Minibinder design against the TrpR-like protein YerC/YecD

The target is the TrpR-like protein YerC/YecD from the Parcubacteria group.

Target sequence: MPHISSKELKEKDERILKARLVDMLRVIGKNRKASHSLRELLSDTEMIMLSKRLGIIYLISKEKPTLDICEMLQVSSSTVIRMEKKFDRGGYINLERVLKKLEPSIIDMLETILGAGLPPIAGRGRWKFLDDF

Starting binder sequence: SDDDEYLVAGLLSALIMDVIAPKYKSKDETEDAFDEFLDENEDITDAEEFLKAFSKFFKEFIQ

Co-folded model of the target and the binder:
């Protein structure tokens, strides 16, 4: 039975707040200076966290092992496992479409980075998923 | 192009600049260079075009 509690009301408020954030991000996305606006709105830490979430979703879609994702993006296994569960339920279907459409450009970007040299910390193993491209 | 695509492209470029670029240049140099890149490419509205421009910029930036 559903319970009627302050927790349920709190969850409803969070859902509304998330929907308003999505609306705001959509407006930002139409702005020619979307990246400037995001950097003004979000702290450096928040930008990194959101960017890593996109990276995690992409690597999950490429069927990379959980441990590899943790090493590559320096995220906890609990974070990756939680996102893998949501992924398996279809919770990222719209982001999957966007990442799939952008995939050739993502691969081009990563190849350009590798051509300029491997990052000092990453070592070859962290970037081997690019070999399948 | 889709607004979602451009937002995702912007976040991916920010990830590269926040996580990878500082291993090659200082934080101040990285922030200044990225700001200049964004200013120089403010007319780009297509995500794929943006990522191609970013890739060229990044290659030159870390050399």
């Amino acid at each position: 039975m559903p319970h009627i509690s302050s927790k349920e009301l709190k969850e409803k408020d969070e859902r509304i707040l998330k929907a308003r954030l999505v609306d705001m991000l959509r407006v930002i996305g139409k702005n020619r200076k979307a990246s400037h606006s995001l950097r003004e709105l979000l702290s450096d830490t928040e930008m990194i966290m959101l960017s890593k979430r996109l990276g995690i979703i992409y690597l999950i879609s490429k069927e990379k092992p959980t441990l590899d994702i943790c090493e590559m993006l320096q995220v906890s296994s609990s974070t990756v496992i939680r996102m893998e569960k949501k992924f398996d339920r279809g919770g990222y279907i719209n982001l999957e479409r966007v990442l799939k459409k952008l995939e050739p450009s993502i691969i081009d970007m990563l190849e350009t980075i590798l051509g300029a040299g491997l990052p000092p910390i990453a070592g070859r193993g962290r970037w081997k998923f690019l070999d399948d491209f | 192009s889709d607004d979602d695509e451009y937002l995702v492209a912007g976040l991916l470029s920010a990830l590269i600049m926040d996580v990878i670029a500082p291993k090659y240049k200082s934080k101040d140099e990285t922030e200044d260079a990225f700001d200049e890149f964004l200013d120089e490419n403010e007319d780009i509205t297509d995500a794929e075009e943006f990522l191609k421009a970013f890739s060229k910029f990044f290659k030159e930036f870390i050399q």

All structures here are predicted, and every binding outcome is computed from them rather than measured.

Mutant 1. E to M at position 5 and D to E at position 39, placed in the starting binder, shift predicted binding unfavorably. In this first parent, E5 lies against target V98 and forms a salt bridge with target K101, while D39 only grazes target H36. The mutant has no reliable bound model, and neither replacement can be singled out.

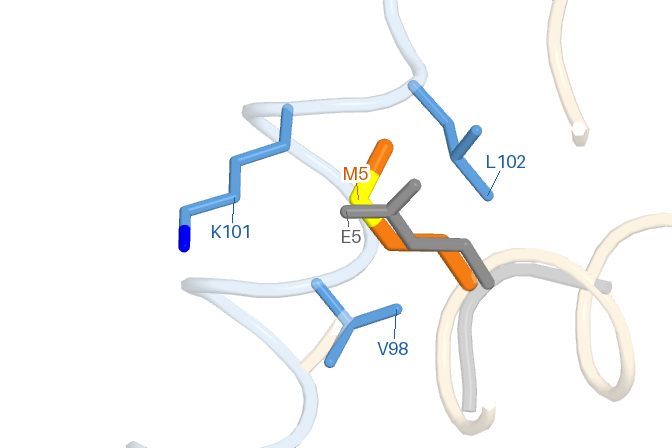
E to M at position 5, with the old side chain gray, the new one orange, and target V98, K101 and L102 blue. In every panel, a dashed line is a polar contact in that particular model; the text goes by what most predictions agree on, which may be fewer bonds.

Mutant 2. D to Y at position 39 with T to Q at position 45 seems to hurt modelled binding. The parent's D39 and loop residue T45 just reach target H36 and R32, respectively. Such light contacts do not explain the loss, and the mutant's placement is uncertain.

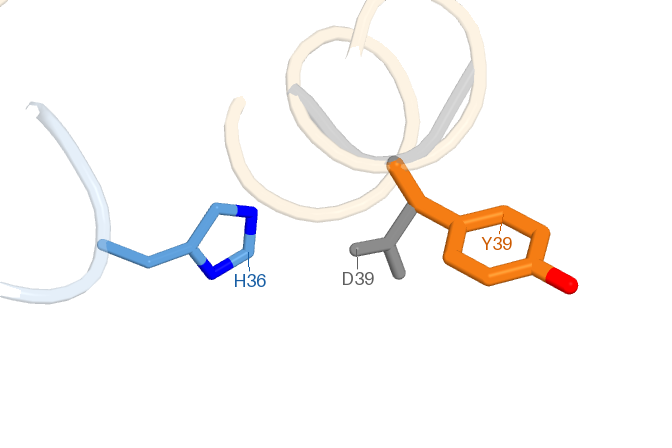
D to Y at position 39, overlaid on the parent's pose beside target H36.

Mutant 3. With L to R at position 7 and E to L at position 42, predictions suggest the binder may well hold less tightly than the parent. Binder L7 rests on target L38, and binder E42 pairs with target K33. No dependable pose emerges for the mutant. A charge in a nonpolar contact or the removal of a salt bridge could each be responsible.

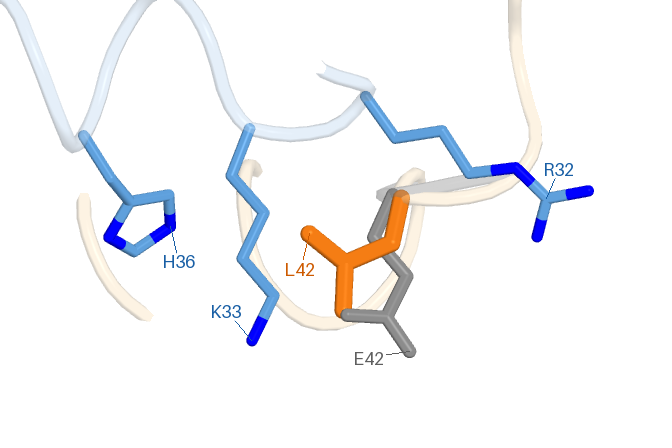
E to L at position 42, overlaid on the parent's pose near target R32, K33 and H36.

Mutant 4. The variant with E to K at position 5 and E to R at position 42 is predicted to bind less tightly than the parent. Both replacements put a positive charge where a glutamate pairs with a target lysine, K101 or K33. Repulsion at either site is plausible, but the modelled complex is too uncertain to show it.

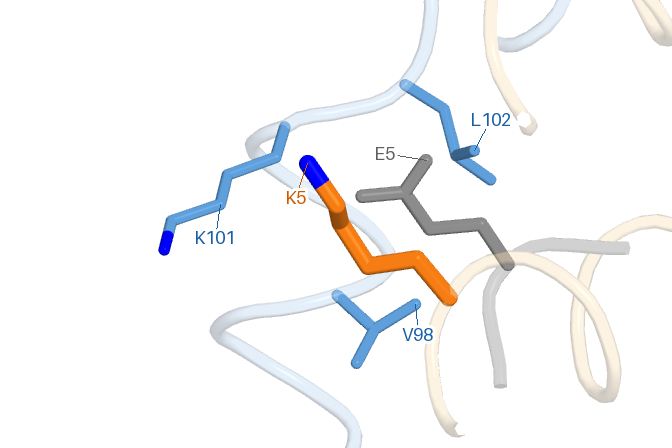
E to K at position 5, with target V98, K101 and L102.

Mutant 5. I to F at position 20 and K to A at position 23 shift computed binding favorably. Binder F20 keeps isoleucine's contact with target W127 and adds target I113, while A23 gives up lysine's contact with target I121. The aromatic ring probably fills this hydrophobic patch more fully, although the two effects are not separated. Both replacements pass into the new parent.

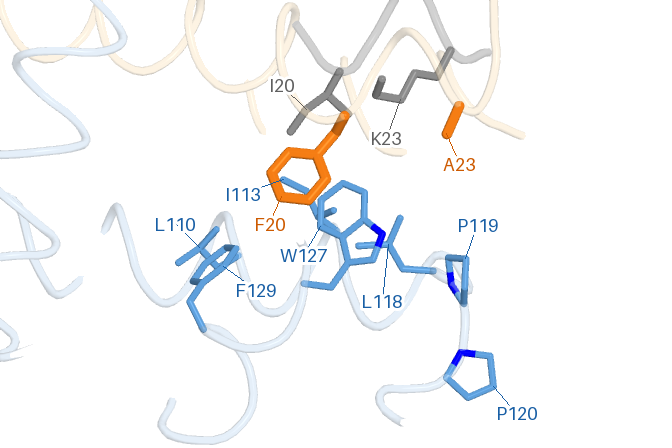
I to F at position 20 and K to A at position 23, with target I113, L118, P119 and W127.

Mutant 6. F to A at position 20 with Y to I at position 24 appears to hurt predicted binding. Binder A20 loses target I113 and only brushes W127. Binder I24 settles against target L118, which the tyrosine only skims. The likely reading is that this gain, and new contacts elsewhere, cannot make up for the missing phenyl ring.

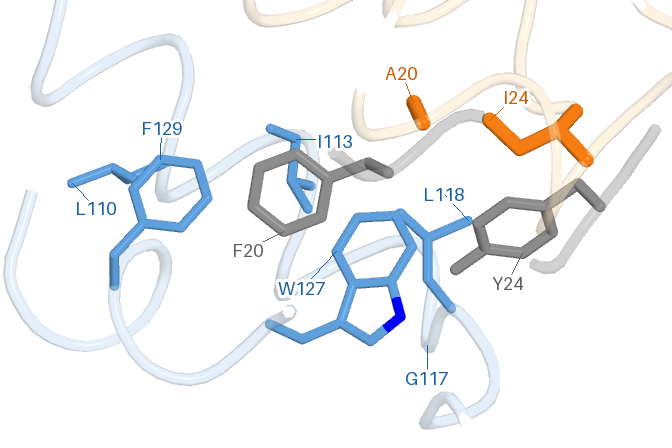
F to A at position 20 and Y to I at position 24, with target I113, G117, L118 and W127.

Mutant 7. Taken alone, L to S at position 38 may well leave modelled binding as tight as the parent's. The leucine's packing against target S35 gives way to a glancing contact with target R32. This spot on the binder's second helix apparently contributes little, and the parent keeps its leucine.

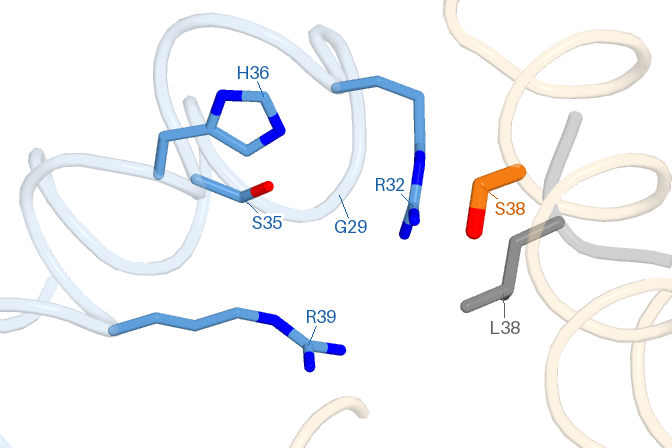
L to S at position 38, with target R32, S35, H36 and R39.

Mutant 8. The variant with L to I at position 15 and L to V at position 51 is predicted to bind far less tightly than the parent. Binder L15 sits against target S51 and K52, and binder L51 against target S105 and M109. The mutant cannot be placed with confidence. Both new side chains branch next to the backbone, which may suit these helices and their packing less well than leucine does.

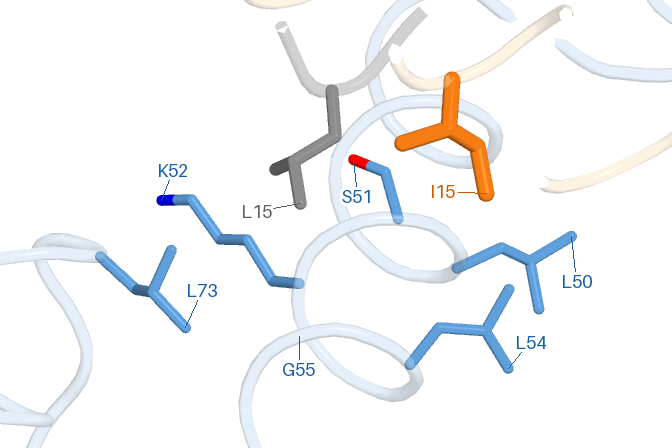
L to I at position 15, with target S51, K52, L54 and L73.

Mutant 9. V to I at position 19, placed in the parent, moves predicted binding in a favorable direction. Both side chains lie on target W127, and elsewhere binder S55 picks up target T112. Isoleucine's extra carbon plausibly covers more of the tryptophan ring. I19 is carried forward.

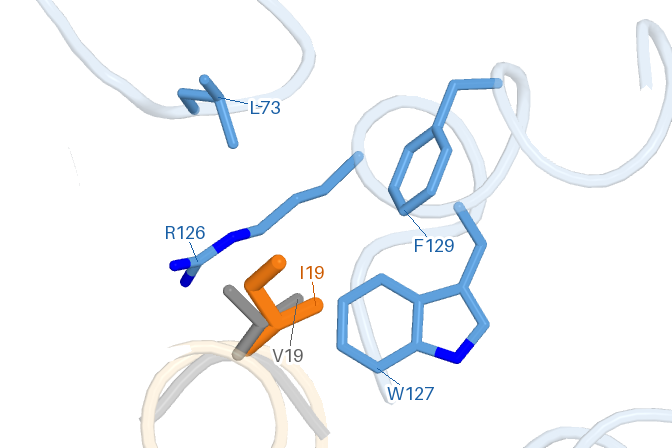
V to I at position 19, with target L73, R126, W127 and F129.

Mutant 10. G to I at position 10 seems to help computed binding. The glycine has no consistent partner, whereas I10 meets target A34, S35 and L38. Nearby, binder L7 gains target L25 and G29, and binder L11 gains target M47. The new side chain probably fills an empty space, and removing glycine may also steady the first helix. This mutant becomes the parent.

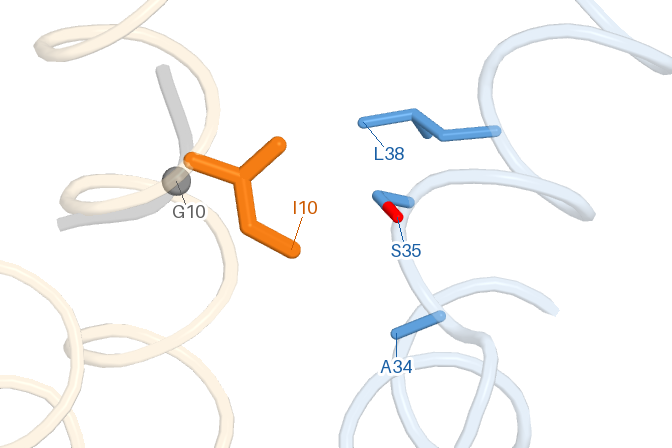
G to I at position 10, with target A34, S35 and L38.

Mutant 11. With D to E at position 3 and D to H at position 4, the binder may well hold more tightly than the parent, according to the prediction. Binder E3 keeps target G29 and K30 and adds a salt bridge to target R26. Position 4 only grazes target V98 either way. Glutamate's longer reach is an appealing explanation, but it is not tested alone, and contacts also shift elsewhere. Both replacements are kept.

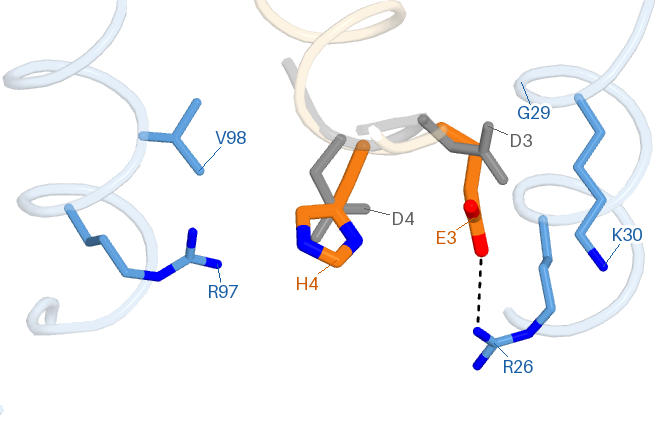
D to E at position 3 and D to H at position 4, with target R26, G29, K30 and V98.

Mutant 12. The variant with E to L at position 5 is expected to bind about as tightly as the parent. Leucine still lies against target V98 and K101 but cannot form the salt bridge. That ion pair therefore looks dispensable in this parent, at least while the packing remains. E5 stays.

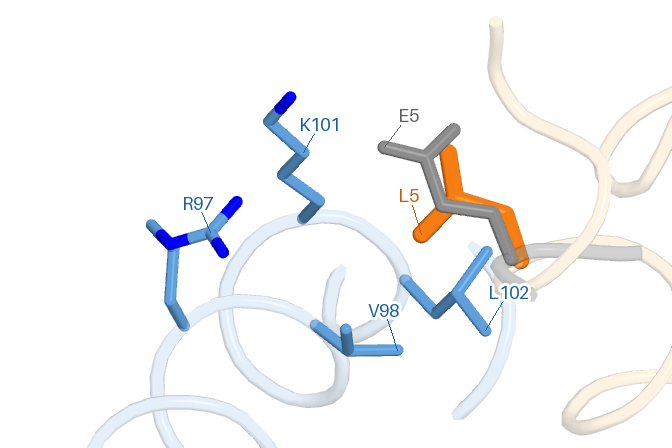
E to L at position 5, with target R97, V98, K101 and L102.

Mutant 13. K to F at position 59 leaves predicted binding about where it is. The ring keeps target T112 and adds A116. Elsewhere, binder S55 trades a hydrogen bond to target D108 for contact with M109, and binder L51 loses target L102. The gains and losses may cancel, and the replacement is not kept.

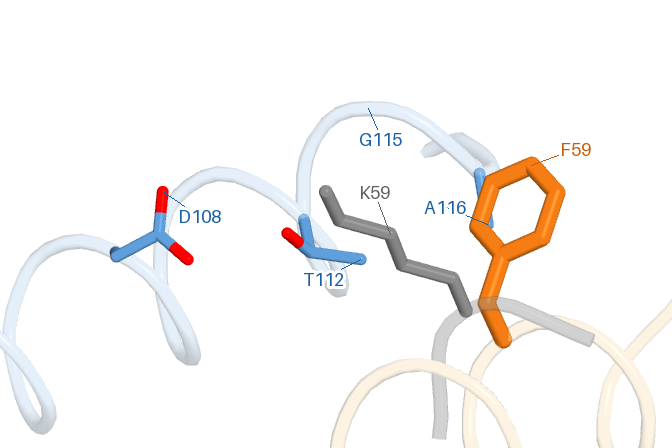
K to F at position 59, with target D108, T112 and A116.

Mutant 14. K to R at position 59 seems neutral for modelled binding. Arginine keeps the contact with target T112 and adds a hydrogen bond to it. Such a bond may earn little when water can satisfy the same groups. The parent retains K59.

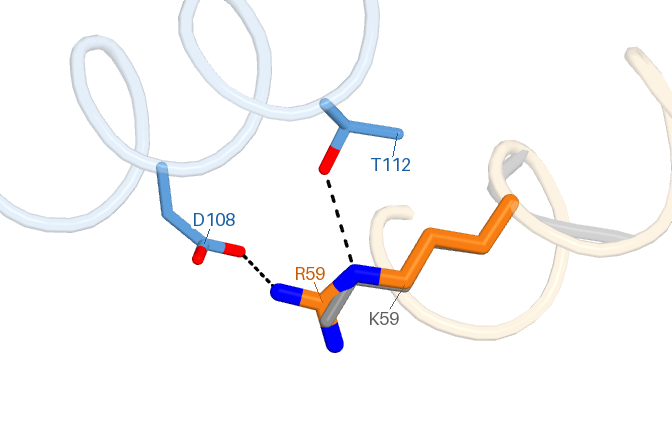
K to R at position 59, with target D108 and T112.

Mutant 15. With E to R at position 5 and L to Q at position 11, predicted binding may well be far weaker than the parent's. Binder L11 nestles among target M47, L50, S51 and L54, with a backbone hydrogen bond to S51. The mutant yields no trustworthy pose. A polar amide in that largely nonpolar pocket is probably costly, and arginine near target K101 may add repulsion, but their shares are unknown.

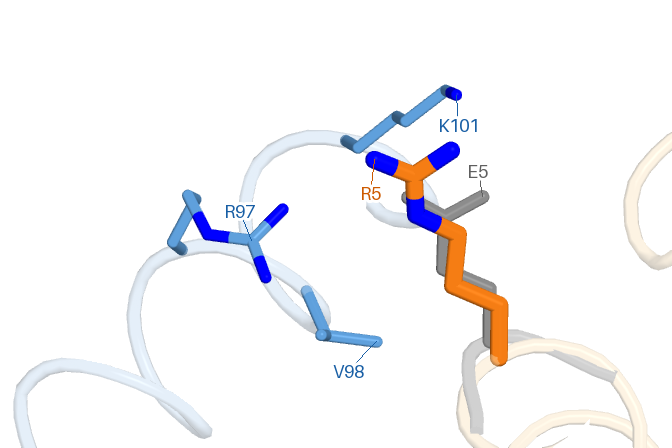
E to R at position 5, overlaid on the parent's pose near target R97, V98 and K101.

Mutant 16. The variant with Y to T at position 6 and F to L at position 58 is computed to bind more tightly than the parent. Binder T6 only skims target G29 and A34, where the tyrosine makes fuller contact. Binder L58 reaches target M109 and T112 as well as phenylalanine's partner, I113. The more flexible leucine may fit this target helix better, though T6 could also contribute. Both replacements go forward.

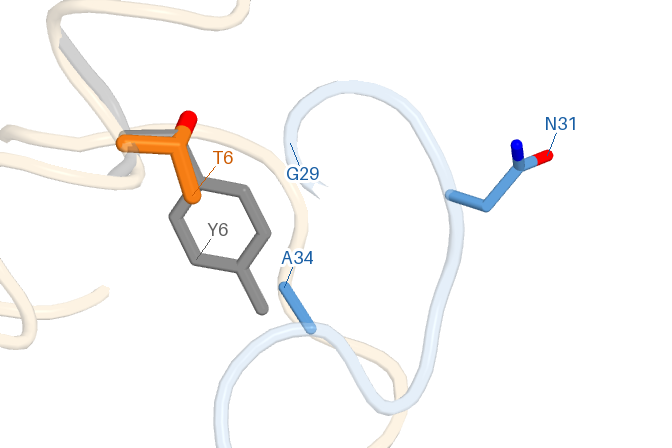
Y to T at position 6, with target G29, N31 and A34.

Mutant 17. I to T at position 10 with L to V at position 51 seems to hurt predicted binding badly. Binder T10 gains a hydrogen bond to target S35 but loses A34. Binder V51 retains target S105 but no longer reaches L102 or M109. Elsewhere, one salt bridge forms as another breaks, and binder E31 approaches the like-charged target D44. Thinner hydrophobic packing at either replaced site probably outweighs the polar gains.

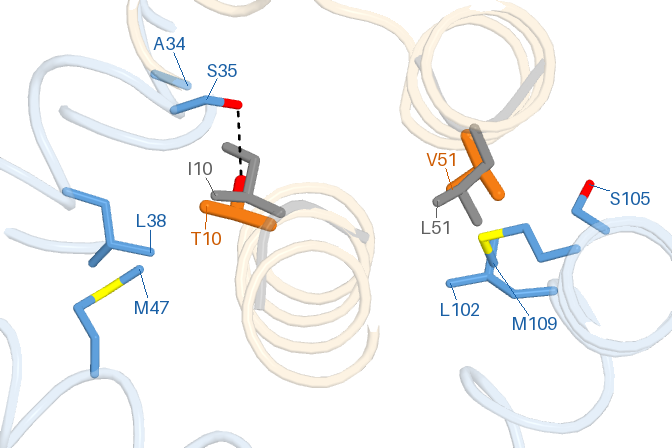
I to T at position 10 and L to V at position 51, with target A34, S35, L38, L102, S105 and M109.

Mutant 18. L to F at position 7 with D to H at position 39 may well loosen modelled binding relative to the parent. Binder F7 keeps target L25 and L38 but loses G29, and H39 lacks aspartate's hydrogen bond to target H36. Binder E42 now bonds to that histidine and gives up its salt bridge to target R32. Either a poorly fitting ring or the rearranged polar contacts could explain the loss.

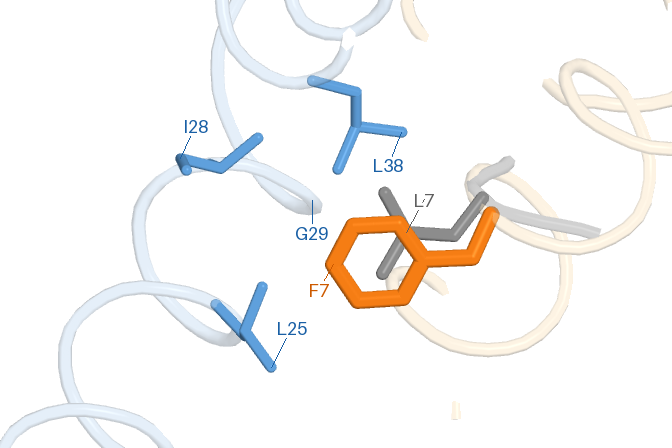
L to F at position 7, with target L25, I28, G29 and L38.

The best design overall is mutant 16, which is predicted to bind far better than the starting binder and has a confidently modelled interface. It carries the new residues E3, H4, T6, I10, I19, F20, A23 and L58.

Final binder sequence: SDEHETLVAILLSALIMDIFAPAYKSKDETEDAFDEFLDENEDITDAEEFLKAFSKFLKEFIQ

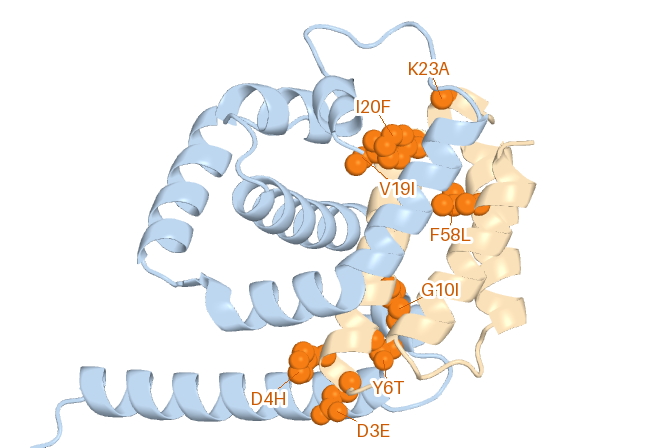
The whole final complex, with the target pale blue, the binder pale orange and side chains that differ from the start as orange spheres.

The predictions favor a well-filled hydrophobic face on the binder's first helix. L7 and I10 cover target L38 and its surroundings, L11 sits between target M47 and L54, L15 meets target S51 and K52, and I19 and F20 share target W127. Isoleucine at positions 10 and 19 has the clearest support, since each improves predicted binding alone. The case for an aromatic ring at 20, and for leucines at 51 and 58 against target M109, rests on paired replacements.

Around this core, the favored design sets acidic side chains beside the target's basic and polar ones: binder E3 near R26, D35 with R39, D39 with H36, and E42 and D43 with R32. Binder positions 38 and 59 tolerate the replacements tried, as position 5 tolerates leucine, but with no predicted gain.

The predictions disfavor mutants that put polar or charged residues at binder positions 7, 10 or 11, shrink F20, or swap L15 or L51 for side chains branched next to the backbone. They also disfavor those with phenylalanine at 7, a positive charge at 5, or a replacement of D39 or E42. Each of these warnings comes from double mutants, so none fixes the predicted loss on a single position.